The target is the ribonuclease VapC from Actinomycetota: MAGDPAARRAYLDASAAVKLVLVEPESATLRAFLEPMATMSSSELLKAELVRAVRRRAEAVEWSRGRLLDKATELLDVMDLFTLDGAVFSLAGHLDPVSVRALDALHVATALQVAPLRAFVSYDRRQLDAARRAGLSTVSPGAEAA

The starting design is a 70-residue minibinder: MEVTREDAERLWAKYADFYLIILRRYGEAAADELSAFAGLFDDPEEFAREFVKKYPQWREGLEEALRRLR

Structure prediction before any mutation:
């Protein structure tokens, strides 16, 4: 019951997923946090968001960008990516406060459907605020005050 | 310049500190480039060897990291 492997699900937005493709200061701590999780989940939005984030961040290493994109694809292939349906769109449209960006609201609405959810993992302040207001348990492994 | 296997492993284990040295010395664009570059490697020694070849302009930052992470 408590501690059920199915209840050990982490939801990642793009800011978290990109740290599993690129090596950033938080990446090792993030991987350690995710190791005991049974699944990594996100929205199908991540299929576009992660690829675009990697493309943007890898501009300076164009000669090897293909390998980074392959890593992004491999990550997406092992994640549970949830579709955006009418219920998700409706819930996202009604999330407070109204200033929450539409894509942030879609992630929160998707995460609410994934229950039980151990953690909502993000490094984006606006995304975290939206998730916390919706009652999700938020974390940013390795992101301490500098 | 050559980086020993032990130094390469130490650098990789303390990557966050190395990242911050590159950021401080060379700016956000350099730190972003380092993140992408490091993503190409699974092996610390290969990372360090290829870093030295690709980024001679960041040599002082690497030398600082190796001194501070001992």
């Amino acid at each position: 019951m408590a501690g059920d492997p199915a209840a050990r699900r982490a939801y990642l937005d793009a800011s978290a997923a990109v740290k599993l493709v690129l090596v950033e200061p938080e990446s090792a701590t993030l991987r350690a946090f995710l190791e005991p999780m049974a699944t990594m989940s996100s929205s199908e939005l991540l299929k576009a968001e992660l690829v675009r984030a990697v493309r943007r961040r890898a501009e300076a290493v164009e000669w090897s960008r293909g390998r980074l994109l392959d890593k992004a694809t491999e990550l997406l292939d092992v994640m549970d990516l949830f579709t955006l349906d009418g219920a998700v769109f409706s819930l996202a449209g009604h999330l407070d406060p109204v200033s929450v960006r539409a894509l942030d609201a879609l992630h929160v609405a998707t995460a609410l459907q994934v229950a039980p959810l151990r953690a909502f993992v993000s490094y984006d302040r606006r995304q975290l605020d939206a998730a916390r207001r919706a009652g999700l348990s938020t974390v940013s492994p390795g992101a301490e005050a500098a | 310049m050559e980086v020993t296997r032990e130094d390469a492993e130490r650098l990789w284990a303390k990557y966050a500190d190395f990242y911050l040295i590159i950021l401080r010395r060379y700016g956000e664009a350099a730190a972003d480039e380092l993140s992408a570059f490091a993503g190409l490697f699974d092996d610390p020694e290969e990372f360090a060897r290829e870093f030295v070849k690709k980024y001679p302009q960041w040599r002082e930052g690497l030398e600082e990291a190796l001194r501070r992470l001992r």

The site has two parts: a target loop running from L22 to P25, and a mostly helical stretch from R57 to K71. The binder's first helix meets the loop, its second spans both parts, and its third reaches target W63. Every structure here is predicted, and every verdict on binding is computed from those structures, not measured.

## Position 32

Binder D32, in helix 2, forms a salt bridge with target R57. What does D32→S do? It is predicted to strengthen binding. Serine replaces the salt bridge with a hydrogen bond to the same arginine, so a small polar group seems sufficient without the charge. This mutant becomes the running best.

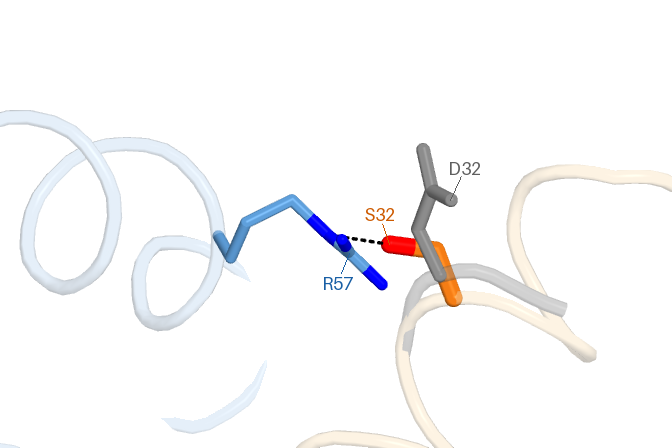
D32→S beside target R57, with the old side chain in gray, the new one in orange and target residues in blue. Each close-up shows one of several predicted models, with close polar atoms joined by dashes; some don't hold up in repeat predictions, and the text doesn't count them.

## Positions 16 and 33

How do A16→V in helix 1 and E33→I in helix 2 fare together? The mutant scores far below the running best and is dropped. Residue 16 still rests on target P25, and residue 33 on target A60, so the contacts don't explain the loss. Both new side chains are β-branched, which may suit helices less well.

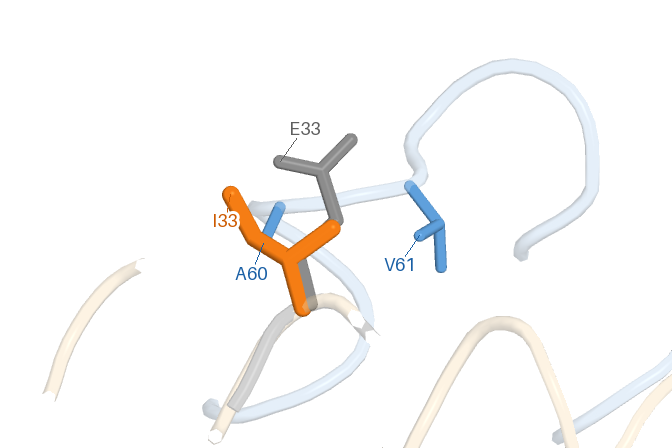
E33→I with target A60 and V61.

## Leucine at 32

What about S32→L? It brings a large predicted loss. Leucine cannot hydrogen-bond to target R57 and only grazes it, while binder S35 loses its side-chain hydrogen bond to the backbone of target V23. This spot appears to favor a polar group, and serine stays.

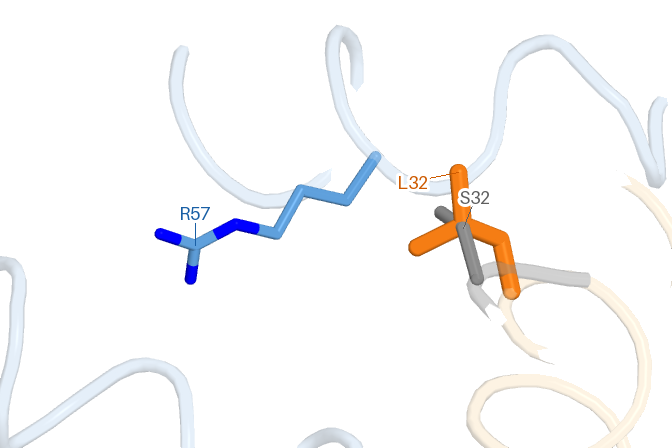
S32→L next to target R57.

## Positions 16 and 38

Binder A16 lies against target P25, and A38, in helix 2, against target V23. What follows from A16→L with A38→K? The pair is expected to reduce affinity sharply. The binder settles into a different pose, with L16 against target A87, V88, L112 and Q113, and K38 hydrogen-bonded to the backbone of target A115. The original pose may lack room for one or both larger side chains, and the alanines are kept.

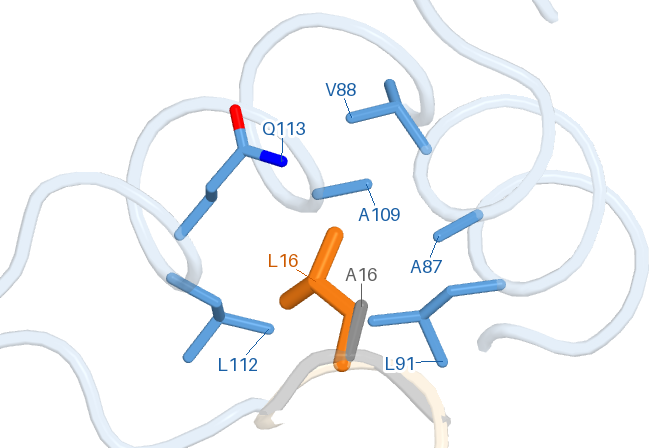
A16→L near target A87, V88, L91, A109, L112 and Q113, with the old binder laid onto the new pose.

## Position 19

How does Y19→N, in helix 1, compare? It ranks lower than the running best. Asparagine still touches target P25, and binder S35 picks up a contact with target E24, but a small amide probably covers proline less well than an aromatic ring does. Tyrosine remains.

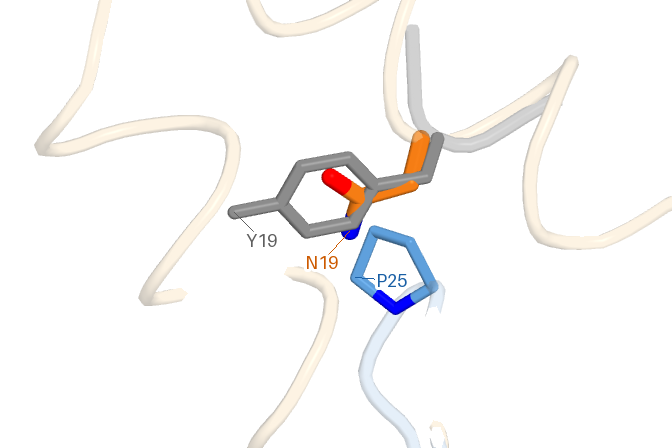
Y19→N beside target P25.

## Positions 15 and 40

What happens with Y15→F in helix 1 and L40→F in helix 2? The mutations are predicted to weaken binding greatly, and both are discarded. The complex no longer has a reliable placement. Phenylalanine lacks the hydroxyl with which Y15 bonds to the backbone of target V23, and its rigid ring may fit poorly where L40 meets target W63, S64, R67 and L68. Either could be responsible.

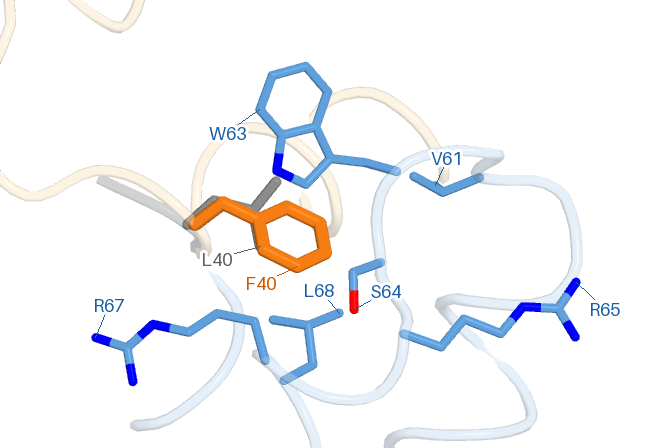
L40→F among target V61, W63, S64, R65, R67 and L68.

## Positions 16 and 32

Where does A16→Y with S32→Q land? It lands far below the running best in predicted affinity. No dependable pose emerges. Tyrosine may crowd target P25, or glutamine may be too long to reproduce serine's hydrogen bond to target R57. Neither is carried forward.

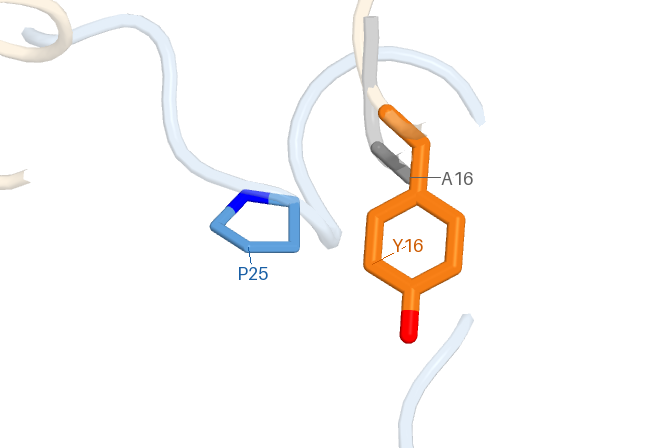
A16→Y beside target P25.

## Positions 36, 40 and 54

What comes of A36→V and L40→M in helix 2, together with K54→R in helix 3? The result is a predicted gain, and all three enter the running best. V36 keeps alanine's contact with target V61 and also reaches target R57. M40 lies against target W63, S64 and R67, loses leucine's contact with L68, and adds a backbone hydrogen bond to R67. R54 rests on target W63, as lysine did. A closer fit to the helical stretch is a plausible cause, though no single mutation can take the credit.

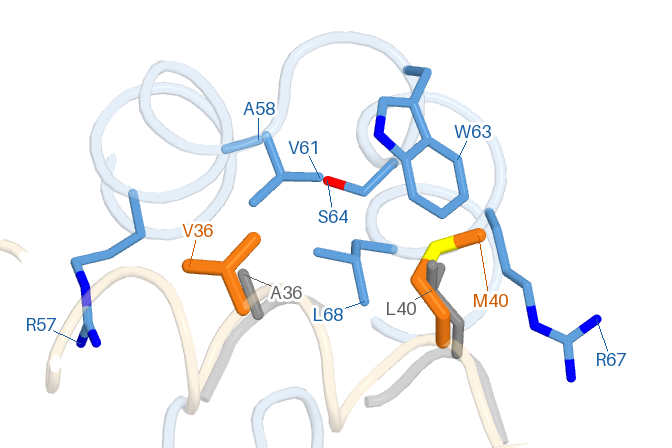
L40→M and A36→V with target R57, A58, V61, W63, S64, R67 and L68.

## Position 39

The backbone of binder G39, in helix 2, hydrogen-bonds to target K71. What is the effect of G39→Y? It is expected to reduce affinity severely, so glycine stays. The binder cannot be placed with confidence. A backbone that comes this close to the target probably leaves no space for a large ring.

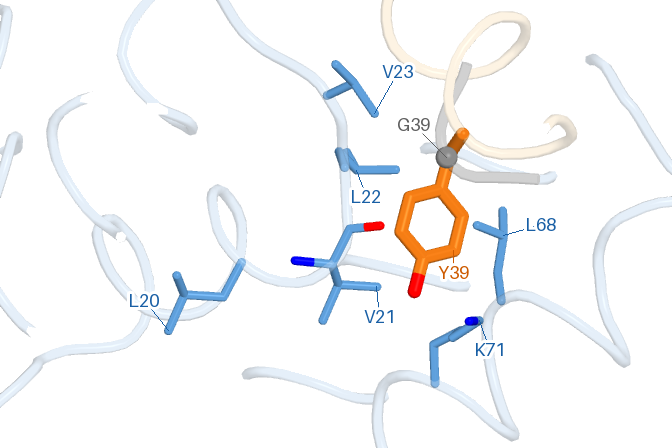
G39→Y with target L20, V21, L22, V23, L68 and K71.

## Positions 35 and 42

How does S35→Y in helix 2 fare alongside D42→N in the following loop? The mutant ranks far lower and is set aside. Its pose is uncertain. S35 bonds to the backbone of target V23 through both its own backbone and its hydroxyl, a close approach that tyrosine could obstruct. Asparagine, meanwhile, lacks the charge for D42's salt bridge with target R67.

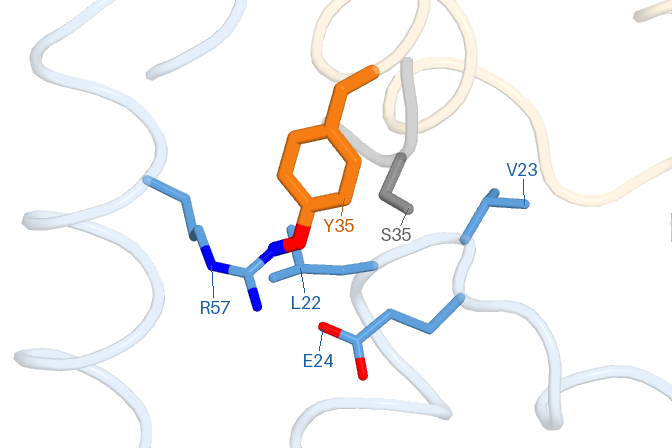
S35→Y near target L22, V23, E24 and R57.

## Positions 48 and 69

What do A48→L in helix 3 and L69→I in helix 4 do? They are expected to enhance affinity, and both join the running best. Neither position makes lasting contact with the target, before or after. Binder D42 gains a salt bridge with target K71, perhaps through a small shift within the binder, but the link to these mutations is unclear.

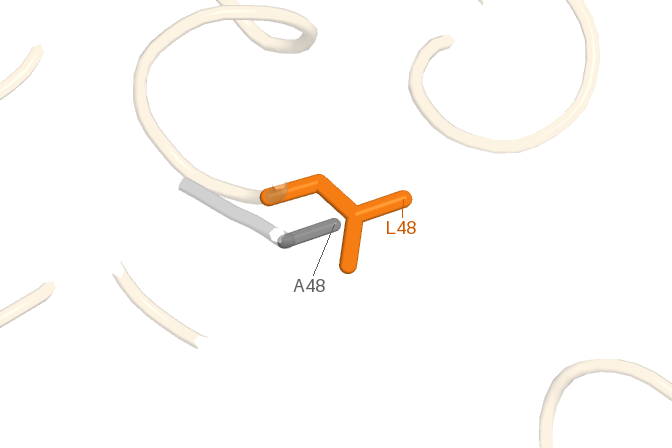
A48→L, with no target residue close enough to be drawn.

## Positions 33, 35 and 41

What if E33→L and S35→M in helix 2 are combined with F41→N in the loop after it? A large predicted loss rules the set out. No convincing pose is found. E33 had rested on target V61, and F41 only brushed target K71. Methionine cannot supply serine's hydroxyl bond to target V23, which makes it a suspect, but the other mutations may contribute.

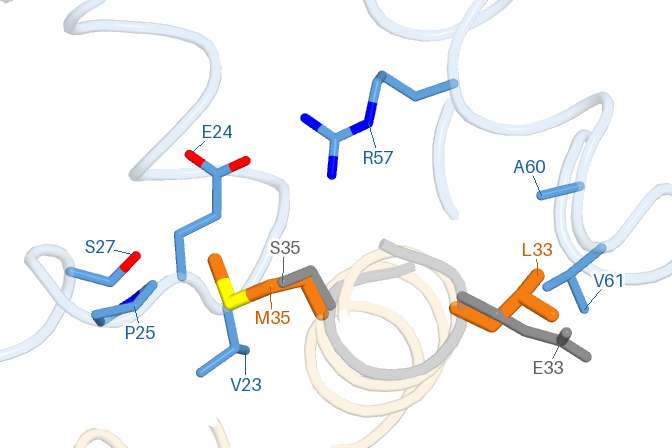
S35→M and E33→L, laid onto the earlier design's pose, with target V23, E24, P25, S27, R57, A60 and V61.

## Position 15

What does Y15→L do on its own? It is predicted to weaken binding substantially. Leucine still touches target V23, but loses both the hydrogen bond to its backbone and the contact with target E24. Binder W12 also parts from V23. Hydrophobic contact alone seems insufficient here, and tyrosine is retained.

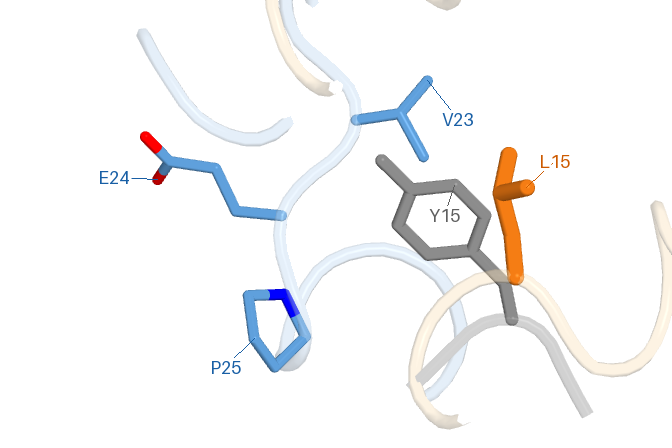
Y15→L against target V23, E24 and P25.

## Position 53

How does K53→R, in helix 3, compare? It scores about level with the running best and is not adopted. Both residues are positively charged, and neither steadily touches the target. The salt bridge from binder D42 to target K71 disappears, which suggests that it matters little.

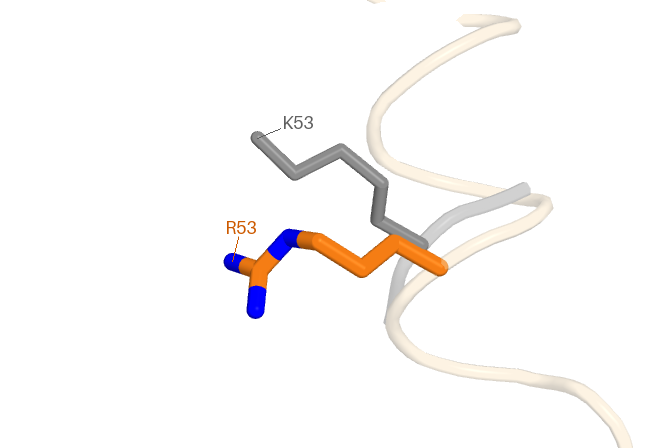
K53→R, too far from the target for any of its residues to be drawn.

## Position 58

What about W58→Y, in a binder loop? Predicted binding is essentially unchanged. One aromatic residue replaces another at a position without persistent target contact, so the interface probably feels little difference. Tryptophan stays.

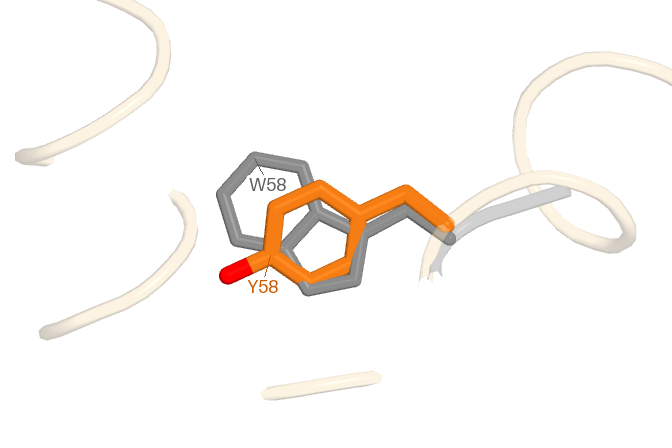
W58→Y, with no target residue near enough to show.

## Positions 23 and 40

How does L23→R in the binder's helix 1 fare with M40→L? The mutant ranks about the same, leaving the running best in place. Binder residue 23 makes no steady target contact in either form. Like methionine in the running best, L40 touches target W63, S64, R67 and L68. The backbone hydrogen bond to R67 is lost, as is binder D42's salt bridge with target K71. Either aliphatic side chain appears to serve at 40.

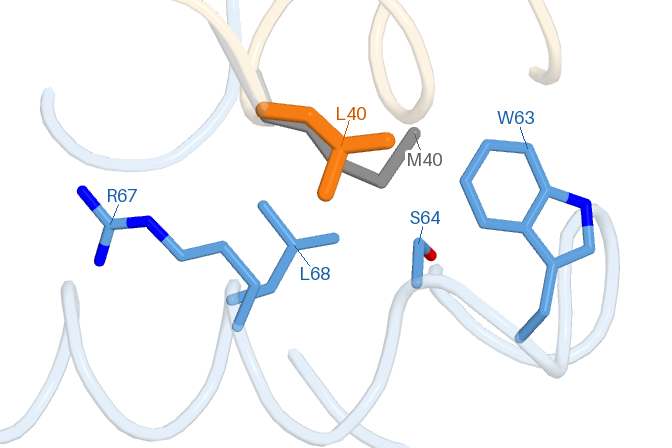
M40→L with target W63, S64, R67 and L68.

## Positions 15, 16 and 33

What results from Y15→R, A16→I and E33→L? The mutant scores far below the running best and is rejected. The prediction settles on no trustworthy pose. Arginine removes the tyrosine ring from target V23 and E24, isoleucine adds bulk at target P25, and leucine alters the contact with target V61. The earlier loss with Y15→L suggests that giving up tyrosine could be enough.

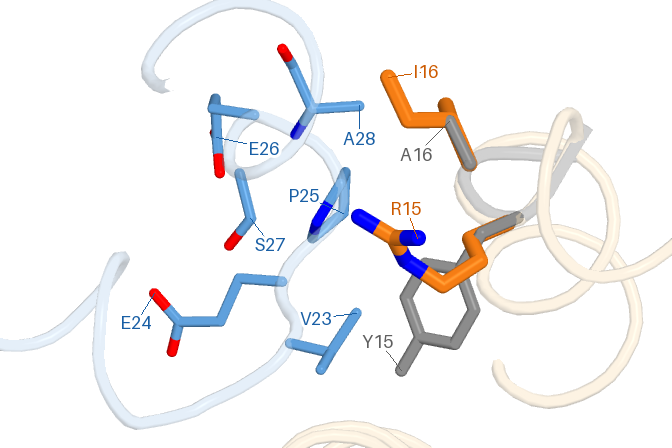
Y15→R and A16→I, laid onto the earlier design's pose, beside target V23, E24, P25, E26, S27 and A28.

## Positions 15 and 35

What happens when Y15→H accompanies S35→M? Affinity is expected to fall steeply, and neither mutation is kept. The binder's placement is again unreliable. Both original side chains hydrogen-bond to the backbone of target V23. Histidine may be too short to do so, and methionine has no hydroxyl.

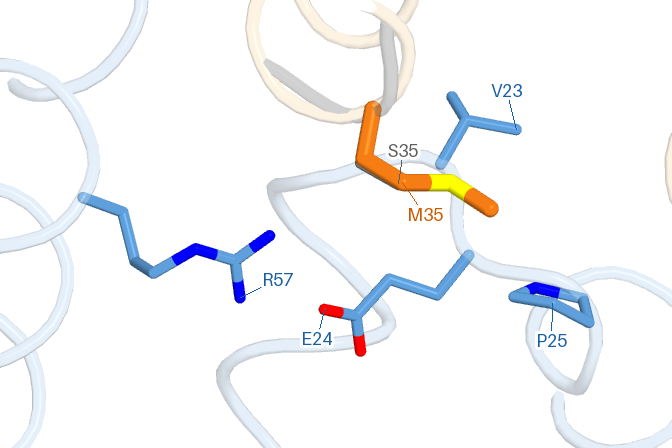
S35→M, laid onto the earlier design's pose, with target V23, E24, P25 and R57.

## Position 37

Binder F37, in helix 2, rests on target W63. What does F37→G do? It produces a large predicted loss. Glycine hardly reaches W63. Binder E33 gains a backbone hydrogen bond to that tryptophan, and binder V36 now touches it and target L68, yet these evidently fail to replace the aromatic contact. Glycine may also loosen the helix, and phenylalanine is kept.

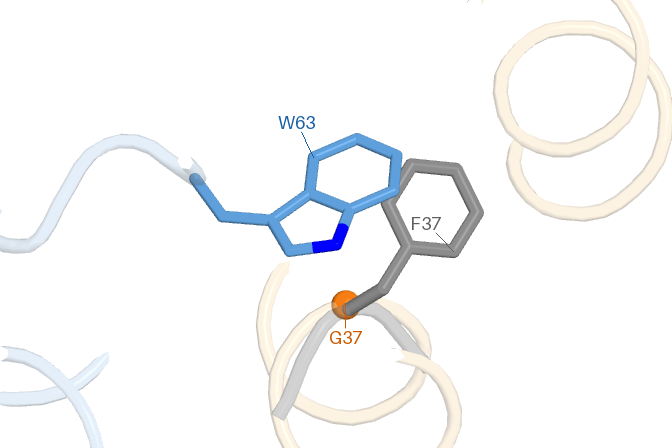
F37→G beside target W63.

## What this target wants

The best design overall carries D32→S, A36→V, L40→M, A48→L, K54→R and L69→I. It ranks far higher than the start, and its interface is predicted with confidence.

Its sequence is: MEVTREDAERLWAKYADFYLIILRRYGEAAASELSVFAGMFDDPEEFLREFVKRYPQWREGLEEALRRIR

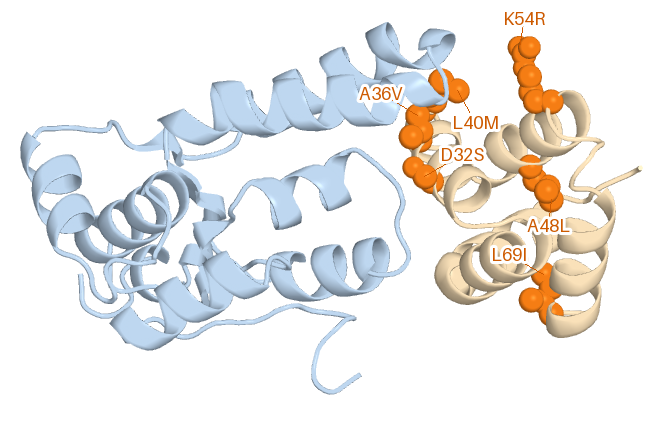
The whole final complex, with the target in pale blue, the binder in pale orange and side chains that differ from the start as orange spheres.

At the target loop, the predictions favor binder Y15 and S35 hydrogen-bonding to the backbone of target V23, with binder W12 against its side chain and an aromatic residue at binder position 19 over target P25. They also favor keeping binder A16, A38 and G39 small, although only G39 was changed alone.

Along the target's helical stretch, they favor serine at binder position 32 facing target R57, phenylalanine at 37 on target W63, and methionine or leucine at 40. Binder V36 and R54 belong to a favorable combination, and binder D42 offers a negative charge to target R67 and K71.

The predictions argue against replacing Y15, stripping the ring from position 19 or 37, putting leucine at 32, or adding bulk where the binder comes close to the target at 16, 35, 38 and 39.